# Mutations in a nanobody designed against a DUF2917 domain-containing protein

Target, a DUF2917 domain-containing protein from unclassified Chloroflexota (possibly one domain of it): MNLITRTPRIELLLRRNQLLNLENAQPRMAIECKDGVLWVTVSGDNRDHMIFAGQRFNPVKGNKVIVQALKDSNLDIEEN

Starting nanobody, numbered sequentially along the chain: QVQLQESGGGLVQAGGSLRLSCAASGRTSRIVAMGWFRQAPGKEREFVAAIVRYAGITKYVDSVKGRFTISRDNSKNTVYLEMNSLKPEDTAVYYCGAFRYFRYSYVRPSDVDYWGQGTQVTVSS

Structure prediction before any mutation:
């Protein structure tokens, strides 16, 4: 068990269909879906990203990132 | 080590406005949220408002919604609390707090990693 180090972290709850706009995404930022389903779109990337519970997504530096909860979802935003 | 410097407190009549500022200095790279708490005499310190570093995500205690606005100037590592329609029950010492770990669903004074010294806000009837 590692009790010593805590990476800076934001825990959020998004309601179904709620949008989160991350306009200044950091290169070490990670989005982790803890529960629910997230639909992530990144400016300059034609792919849509579906992030299910237990999965992480690392957005590209400097891109605009939009996160939509497809159902009530818990997520963490972490800086490494 | 992070240092927080509050300013902007004072005496104001009910219905008036004040703007609080909190400037962060030192090793601020690990701060993910900043916010305000307040403590009235004989009461416990309570959460007022917070803003998350990246997306301008904000949270307010219900009693201040619609009256207070928190904002952030990322270039200055400074947060502001614009307090409008002030009421005598808003009288308290207001403390700036900084978080390395921020839980939006439940915000407590014990979650704060660094505190300012506080600034007095007094609202007269």
């Amino acid at each position: 068990m590692n009790l010593i180090t805590r990476t800076p972290r934001i825990e959020l709850l998004l309601r179904r269909n709620q949008l989160l706009n991350l306009e200044n995404a950091q290169p070490r930022m990670a989005i982790e879906c803890k529960d629910g389903v997230l639909w992530v779109t990144v400016s300059g990337d034609n792919r849509d990203h579906m992030i299910f519970a237990g999965q992480r997504f690392n957005p590209v530096k400097g891109n605009k990132v939009i996160v939509q909860a497809l159902k009530d979802s818990n997520l963490d935003i972490e800086e490494n | 080590q992070v240092q927080l410097q509050e300013s902007g407190g004072g005496l104001v009549q009910a219905g008036g406005s004040l703007r609080l500022s909190c400037a962060a200095s030192g090793r601020t790279s690990r701060i993910v949220a900043m916010g305000w708490f307040r403590q009235a005499p004989g009461k416990e310190r309570e959460f007022v408002a917070a803003i998350v570093r990246y997306a301008g995500i904000t949270k307010y205690v219900d009693s201040v919604k619609g009256r207070f606005t928190i904002s952030r100037d990322n270039s200055k590592n400074t947060v502001y609390l614009e307090m409008n329609s002030l009421k005598p029950e808003d009288t308290a010492v207001y403390y700036c707090g900084a978080f390395r770990y921020f839980r939006y669903s439940y915000v407590r004074p014990s979650d704060v990693d660094y505190w300012g010294q506080g600034t007095q806000v007094t609202v007269s009837s």

All structures and binding outcomes described here came from prediction, and none was measured.

## R30I

R30I was predicted to be an affinity-neutral mutation. Arg30 in CDR1 rested against Pro8 in a target loop, whereas the shorter isoleucine only grazed it, suggesting that this contact contributed little. The starting design remained the reference.

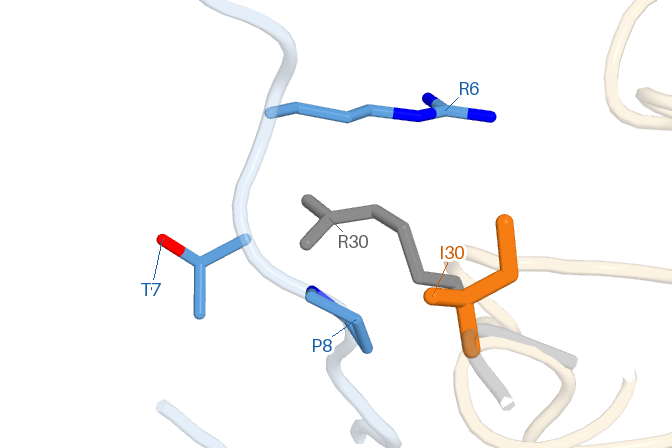
R30I near target Arg6, Thr7 and Pro8, with the old side chain in gray, the new in orange and target residues in blue. Dashes in these pictures mark polar contacts in a single prediction; the text goes by what most predictions agree on, which may be fewer bonds.

## V52T

With V52T, binding was expected to be comparable, and the reference was unchanged. Threonine has nearly the shape of valine, and it preserved this CDR2 position's contact with target Ile10 despite adding a hydroxyl.

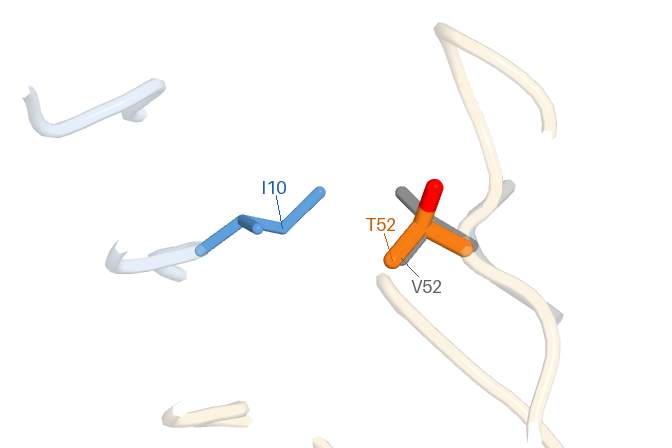
V52T beside target Ile10.

## Y54F

Y54F was predicted to leave binding much as it was, and it was not adopted. Tyr54 in CDR2 lay against target Ile10, Gln26, Met29 and Glu79, hydrogen-bonding to the last. Phenylalanine gave up that bond and the Gln26 contact but reached target Ile77, so nonpolar contact may have compensated. Binder Arg103 also stopped packing against target Glu11.

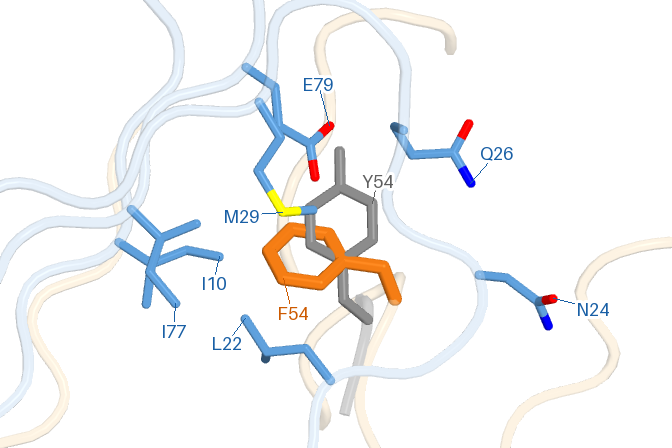
Y54F among target Ile10, Gln26, Met29, Ile77 and Glu79.

## R103Q and Y104F

The R103Q/Y104F candidate was classed as severely compromised in predicted affinity, and no reliable complex emerged. In the reference, CDR3 Arg103 formed a salt bridge with target Glu11, while Tyr104 bonded to the Glu11 backbone and touched target Leu12. Neutral glutamine could not supply that charge pairing, although its effect was inseparable from removal of the tyrosine hydroxyl.

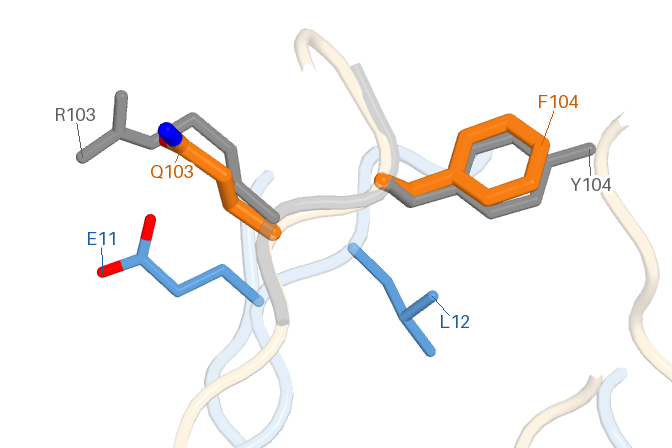
R103Q and Y104F beside target Glu11 and Leu12.

## V52F, A55I and R103Y

For V52F/A55I/R103Y, computed affinity declined steeply, leaving no credible binding mode. In CDR2, Val52 had contacted target Ile10, and Ala55 had skimmed target Leu20, Asn21 and Leu22. Larger side chains may have crowded these strands, but the candidate also lacked the arginine that paired with target Glu11.

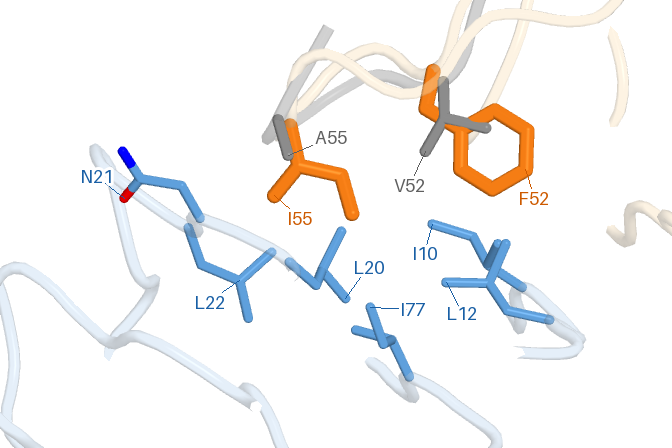
V52F and A55I laid onto the earlier pose, near target Ile10, Leu20, Asn21 and Leu22.

## R53W and R100K

Together, R53W and R100K were predicted to reduce affinity greatly, and the binder could not be placed with confidence. Tryptophan removed the charge through which CDR2 Arg53 paired with target Glu79. CDR3 Arg100 had bonded to target Arg9 through the backbone, which lysine could in principle also do. The lost charge or added bulk at position 53 was therefore plausible as a cause, but unproven.

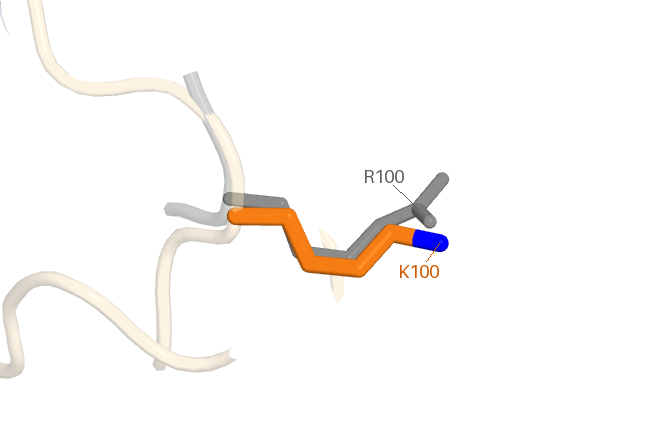
R100K, with no target residue close enough to be drawn.

## I57F, Y101F and R103F

With I57F, Y101F and R103F, binding was expected to be far poorer, and no dependable pose was found. Ile57 in CDR2 had lain against target Leu12 and Leu20, where a ring might not fit. The two CDR3 mutations removed the hydroxyl and charge that had engaged target Glu11. The starting design was still the reference.

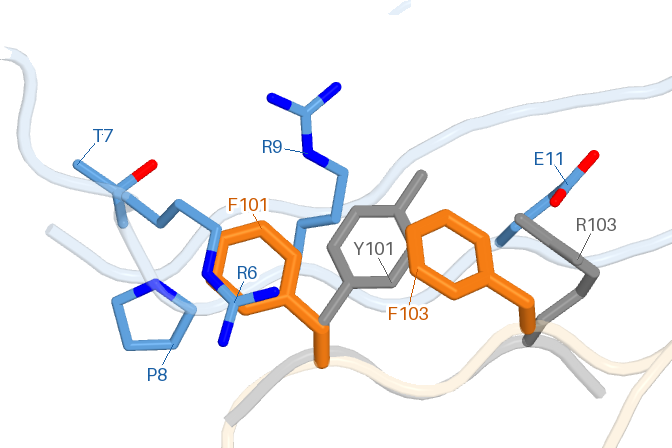
Y101F and R103F near target Pro8, Arg9 and Glu11.

## R100I and Y101H

R100I with Y101H was predicted to improve binding, and this candidate became the reference. Ile100 kept the backbone hydrogen bond to target Arg9 and added contacts with target Arg6 and Pro8. His101, like tyrosine, touched Arg9 and hydrogen-bonded to target Glu11. An uncharged side chain at position 100 may have suited this arginine-rich stretch better, though neither mutation was tested alone.

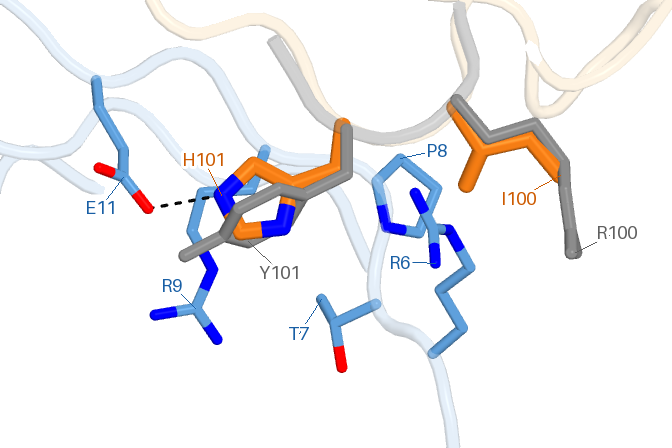
R100I and Y101H alongside target Arg6, Pro8, Arg9 and Glu11.

## R30L, Y54H and D113N

Predicted affinity for R30L/Y54H/D113N was heavily compromised, so the reference stood. Leu30 lost the hydrogen bond that Arg30 now made to the target Arg6 backbone, and scarcely reached target Pro8. His54 touched only target Gln26, giving up the tyrosine's broad contacts and its bond to target Glu79. In CDR3, Asn113 lost the salt bridge between Asp113 and target Arg6. These losses may have been cumulative.

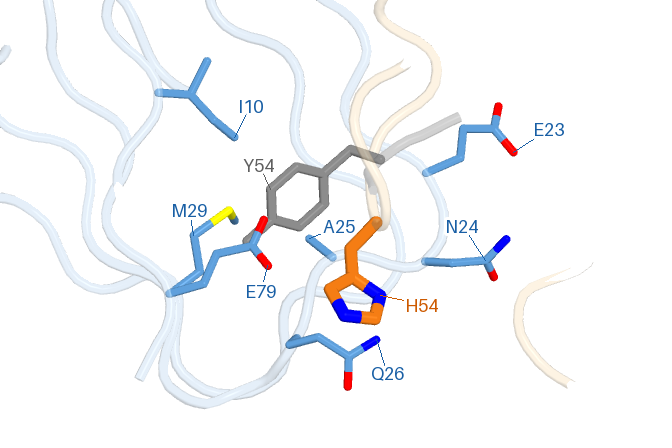
Y54H near target Ile10, Ala25, Gln26, Met29 and Glu79.

## Y104D

For Y104D, modelled affinity held steady, and the reference was retained. Aspartate preserved the backbone bond to target Glu11 and the contact with target Leu12, while adding a hydrogen bond to the target Leu13 backbone. The aromatic ring thus appeared dispensable, its loss perhaps offset by the new bond.

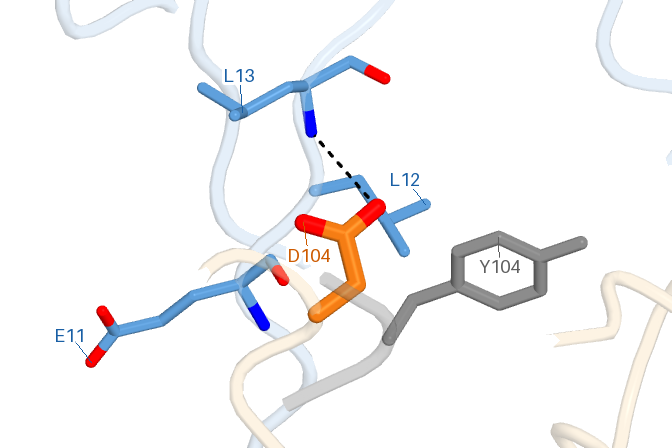
Y104D beside target Glu11, Leu12 and Leu13.

## Y54N, G56D and Y104D

The Y54N/G56D/Y104D combination was predicted to enhance affinity and became the reference. Asn54 exchanged the tyrosine's packing for a backbone hydrogen bond with target Glu23, while still bonding to target Glu79. Gly56 had made no stable contact, but Asp56 lay against target Asn21 and bonded to both its backbone and side chain. Asp104 again reached the target Leu13 backbone, and binder Arg103 lost its salt bridge to target Glu11. Since Y104D alone had been neutral, the gain probably involved the CDR2 pair and its bonding along this second target strand.

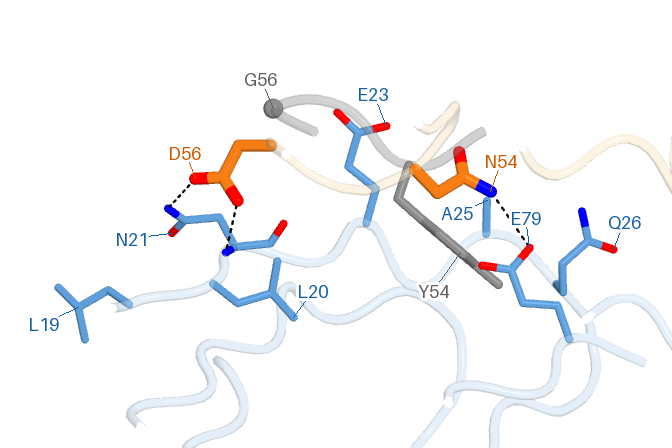
Y54N and G56D near target Asn21, Glu23 and Glu79.

## I57A and F102P

With I57A and F102P, binding was expected to be much weaker, and no trustworthy complex formed. CDR3 Phe102 had made backbone hydrogen bonds with target Arg9 and Glu11. Proline lacks an amide hydrogen and could have broken this strand pairing. Alanine also removed most of the side chain that had met target Leu12 and Leu20, so the cause remained ambiguous.

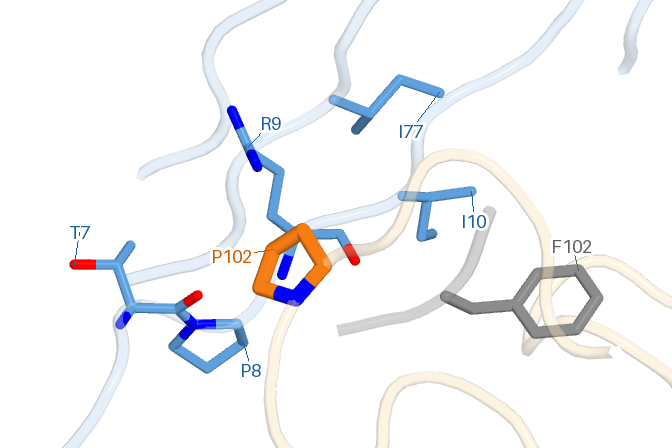
F102P laid onto the earlier pose, near target Pro8, Arg9 and Ile10.

## S105G and D113K

S105G with D113K was predicted to compromise binding, and neither was kept. Gly105 lost the serine's contact with target Leu13, and Lys113 replaced the acidic partner of target Arg6 with a like charge. Binder His101 gained a hydrogen bond to Arg6, apparently too little to compensate, while binder Ile100 lost contact with target Pro8.

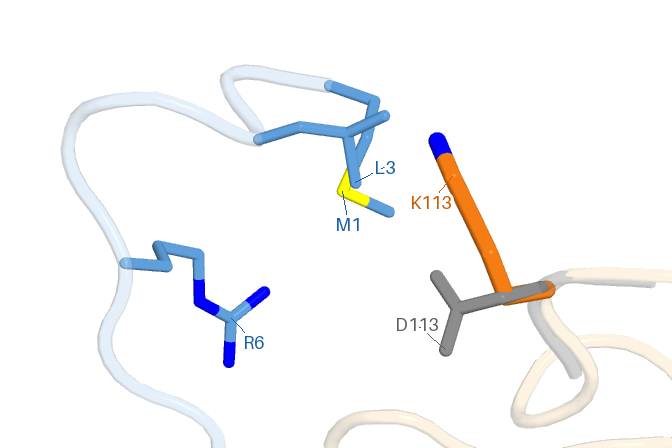
D113K near target Met1, Leu3 and Arg6.

## V32P, H101Y and D104Y

The V32P/H101Y/D104Y candidate fell into the compromised class of predicted affinity and was set aside. Pro32 in CDR1 retained the valine's contacts with target Pro8 and Ile10. Tyr101 lost the histidine's hydrogen bond to target Arg9, and Tyr104 lost the bond to the target Leu13 backbone. Although not mutated, binder Asp56 lost its bonds to target Asn21. Binder Arg53 and Arg103 regained salt bridges to target Glu79 and Glu11, respectively, which apparently did not offset these losses.

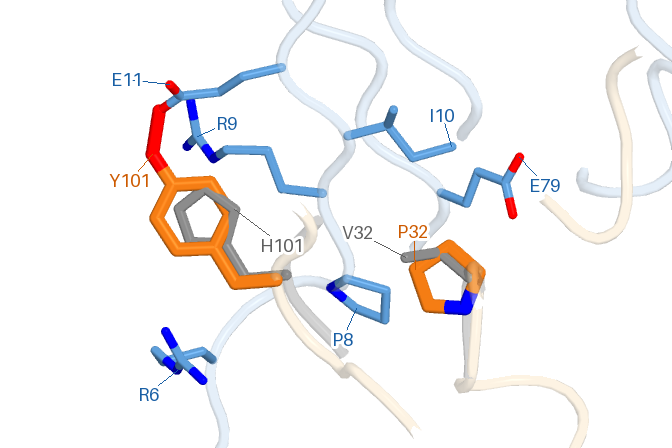
V32P and H101Y near target Pro8, Arg9, Ile10 and Glu11.

## N54F and D56G

For N54F/D56G, computed affinity declined, and the reference stood. Phe54 nestled against target Ile10, Leu22, Met29, Ile77 and Glu79, and binder Arg53 again paired with Glu79. However, the asparagine's bonds to target Glu23 and Glu79 disappeared, as did every contact from position 56. Hydrogen bonding along the strand seemed more valuable than aromatic packing.

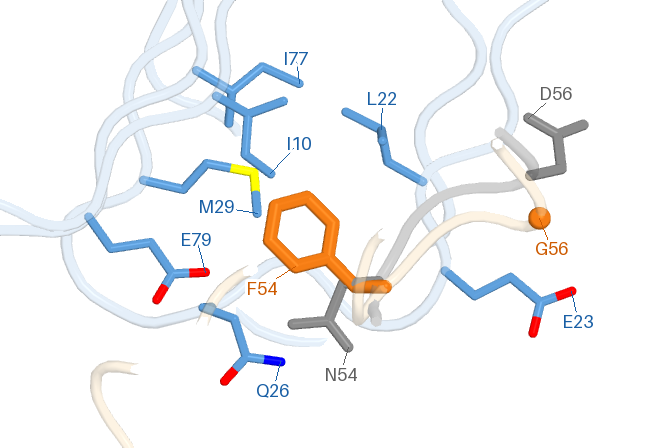
N54F and D56G near target Ile10, Leu22, Glu23, Met29, Ile77 and Glu79.

## N54Y, D56G and D104L

N54Y, D56G and D104L were jointly predicted to reduce affinity and were not retained. Tyr54 bonded to target Glu79 and contacted target Ile10, Met29 and Ile77, but the CDR2 bonds to target Asn21 and Glu23 were again absent. Leu104 kept the contacts with target Glu11 and Leu12 but could not bond to target Leu13. The salt bridges of binder Arg53 and Arg103 returned, once more without apparent rescue.

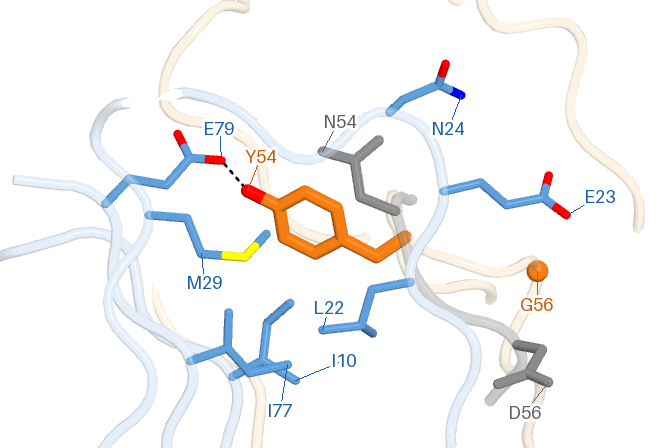
N54Y and D56G near target Ile10, Glu23, Met29, Ile77 and Glu79.

## I100Y and F102N

With I100Y and F102N, binding was expected to be far worse, and the complex could not be modelled reliably. Both positions had paired with the target backbone, at Arg9 and, for Phe102, also at Glu11. Tyrosine may have been too bulky beside target Pro8, or asparagine less suited to holding a strand conformation. The contacts did not settle the question.

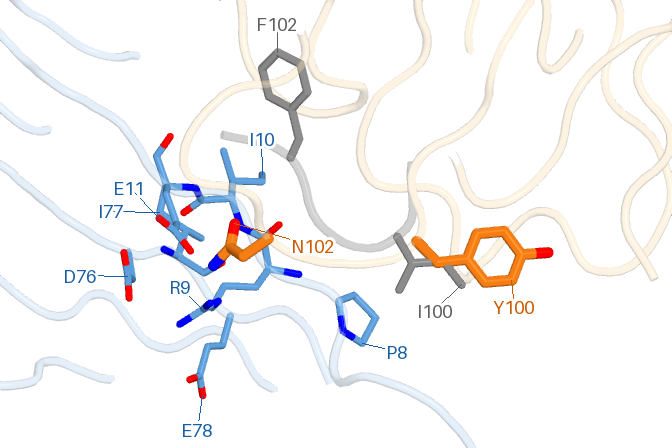
I100Y and F102N laid onto the earlier pose, near target Pro8, Arg9, Ile10 and Glu11.

## I57V

I57V was predicted to improve binding, and it was carried into the reference. Valine, one carbon smaller, kept the contact with target Leu12 but no longer reached target Leu20. The contacts alone did not explain the gain, though a smaller branched residue may have let CDR2 sit more easily against the target.

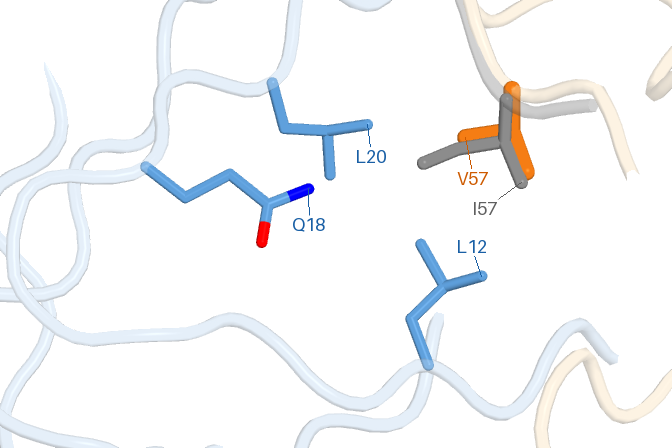
I57V near target Leu12, Gln18 and Leu20.

## R53S, D104M and S105P

Predicted affinity for R53S/D104M/S105P was strongly compromised, leaving the reference unchanged. Arg53 had by then only brushed target Gln26, and serine made no lasting contact. Met104 preserved the interactions with target Glu11 and Leu12, but both the hydrogen bond and the Ser105 contact to target Leu13 were lost. Proline may also have strained this end of the CDR3 strand.

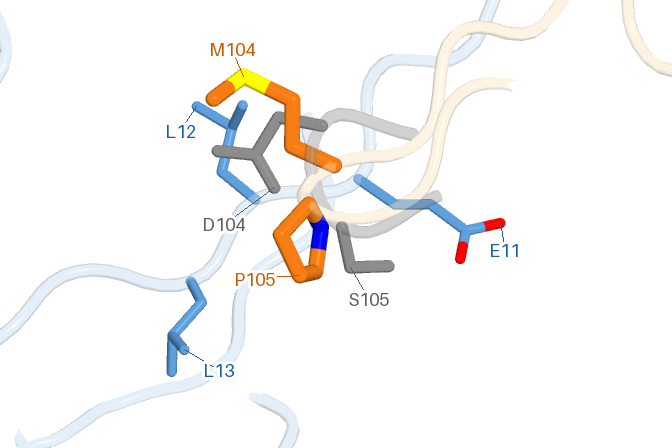
D104M and S105P beside target Glu11, Leu12 and Leu13.

## The resulting design and the target's preferences

The best design carried Y54N, G56D, I57V, R100I, Y101H and Y104D. It was predicted to bind far better than the starting nanobody, through a confidently modelled interface.

Final sequence: QVQLQESGGGLVQAGGSLRLSCAASGRTSRIVAMGWFRQAPGKEREFVAAIVRNADVTKYVDSVKGRFTISRDNSKNTVYLEMNSLKPEDTAVYYCGAFIHFRDSYVRPSDVDYWGQGTQVTVSS

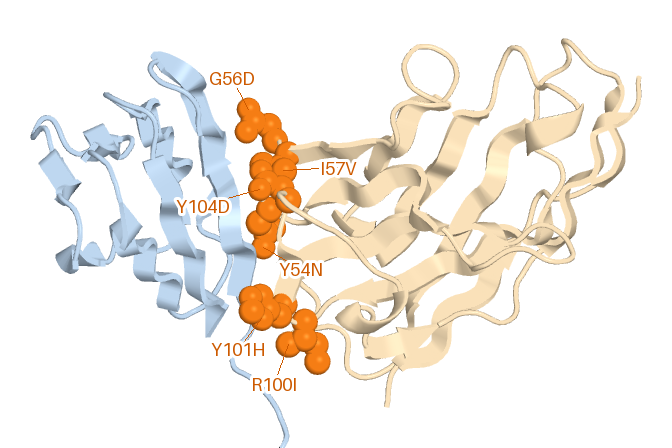
The final complex, with the target in pale blue, the binder in pale orange and side chains differing from the start as orange spheres.

The predictions favored backbone pairing with two target strands. Along the first, binder positions 100, 102 and 104 bonded to target Arg9 and Glu11. The preferred side chains were nonpolar Ile100 against target Pro8, polar His101 bonding to target Arg6, Arg9 and Glu11, and phenylalanine at 102. Asp104 and Ser105 engaged target Leu13, although tyrosine had served comparably at 104. Along the second strand, the short polar pair Asn54 and Asp56 bonded to target Glu23 and Asn21, respectively, and was favored over an aromatic residue paired with glycine.

Small branched residues at binder positions 32, 52 and 57 covered target Pro8, Ile10 and Leu12, while acidic Asp113 paired with target Arg6. Binder Arg103 appeared worth keeping, since every candidate replacing it lost a reliable pose, although its salt bridge proved dispensable.

The predictions disfavored proline in the CDR3 strand, bulky rings at positions 52 and 57, and loss of the negative charge at 113. These cautions, like that on Arg103, came from combined mutations and remained inferences about the individual positions.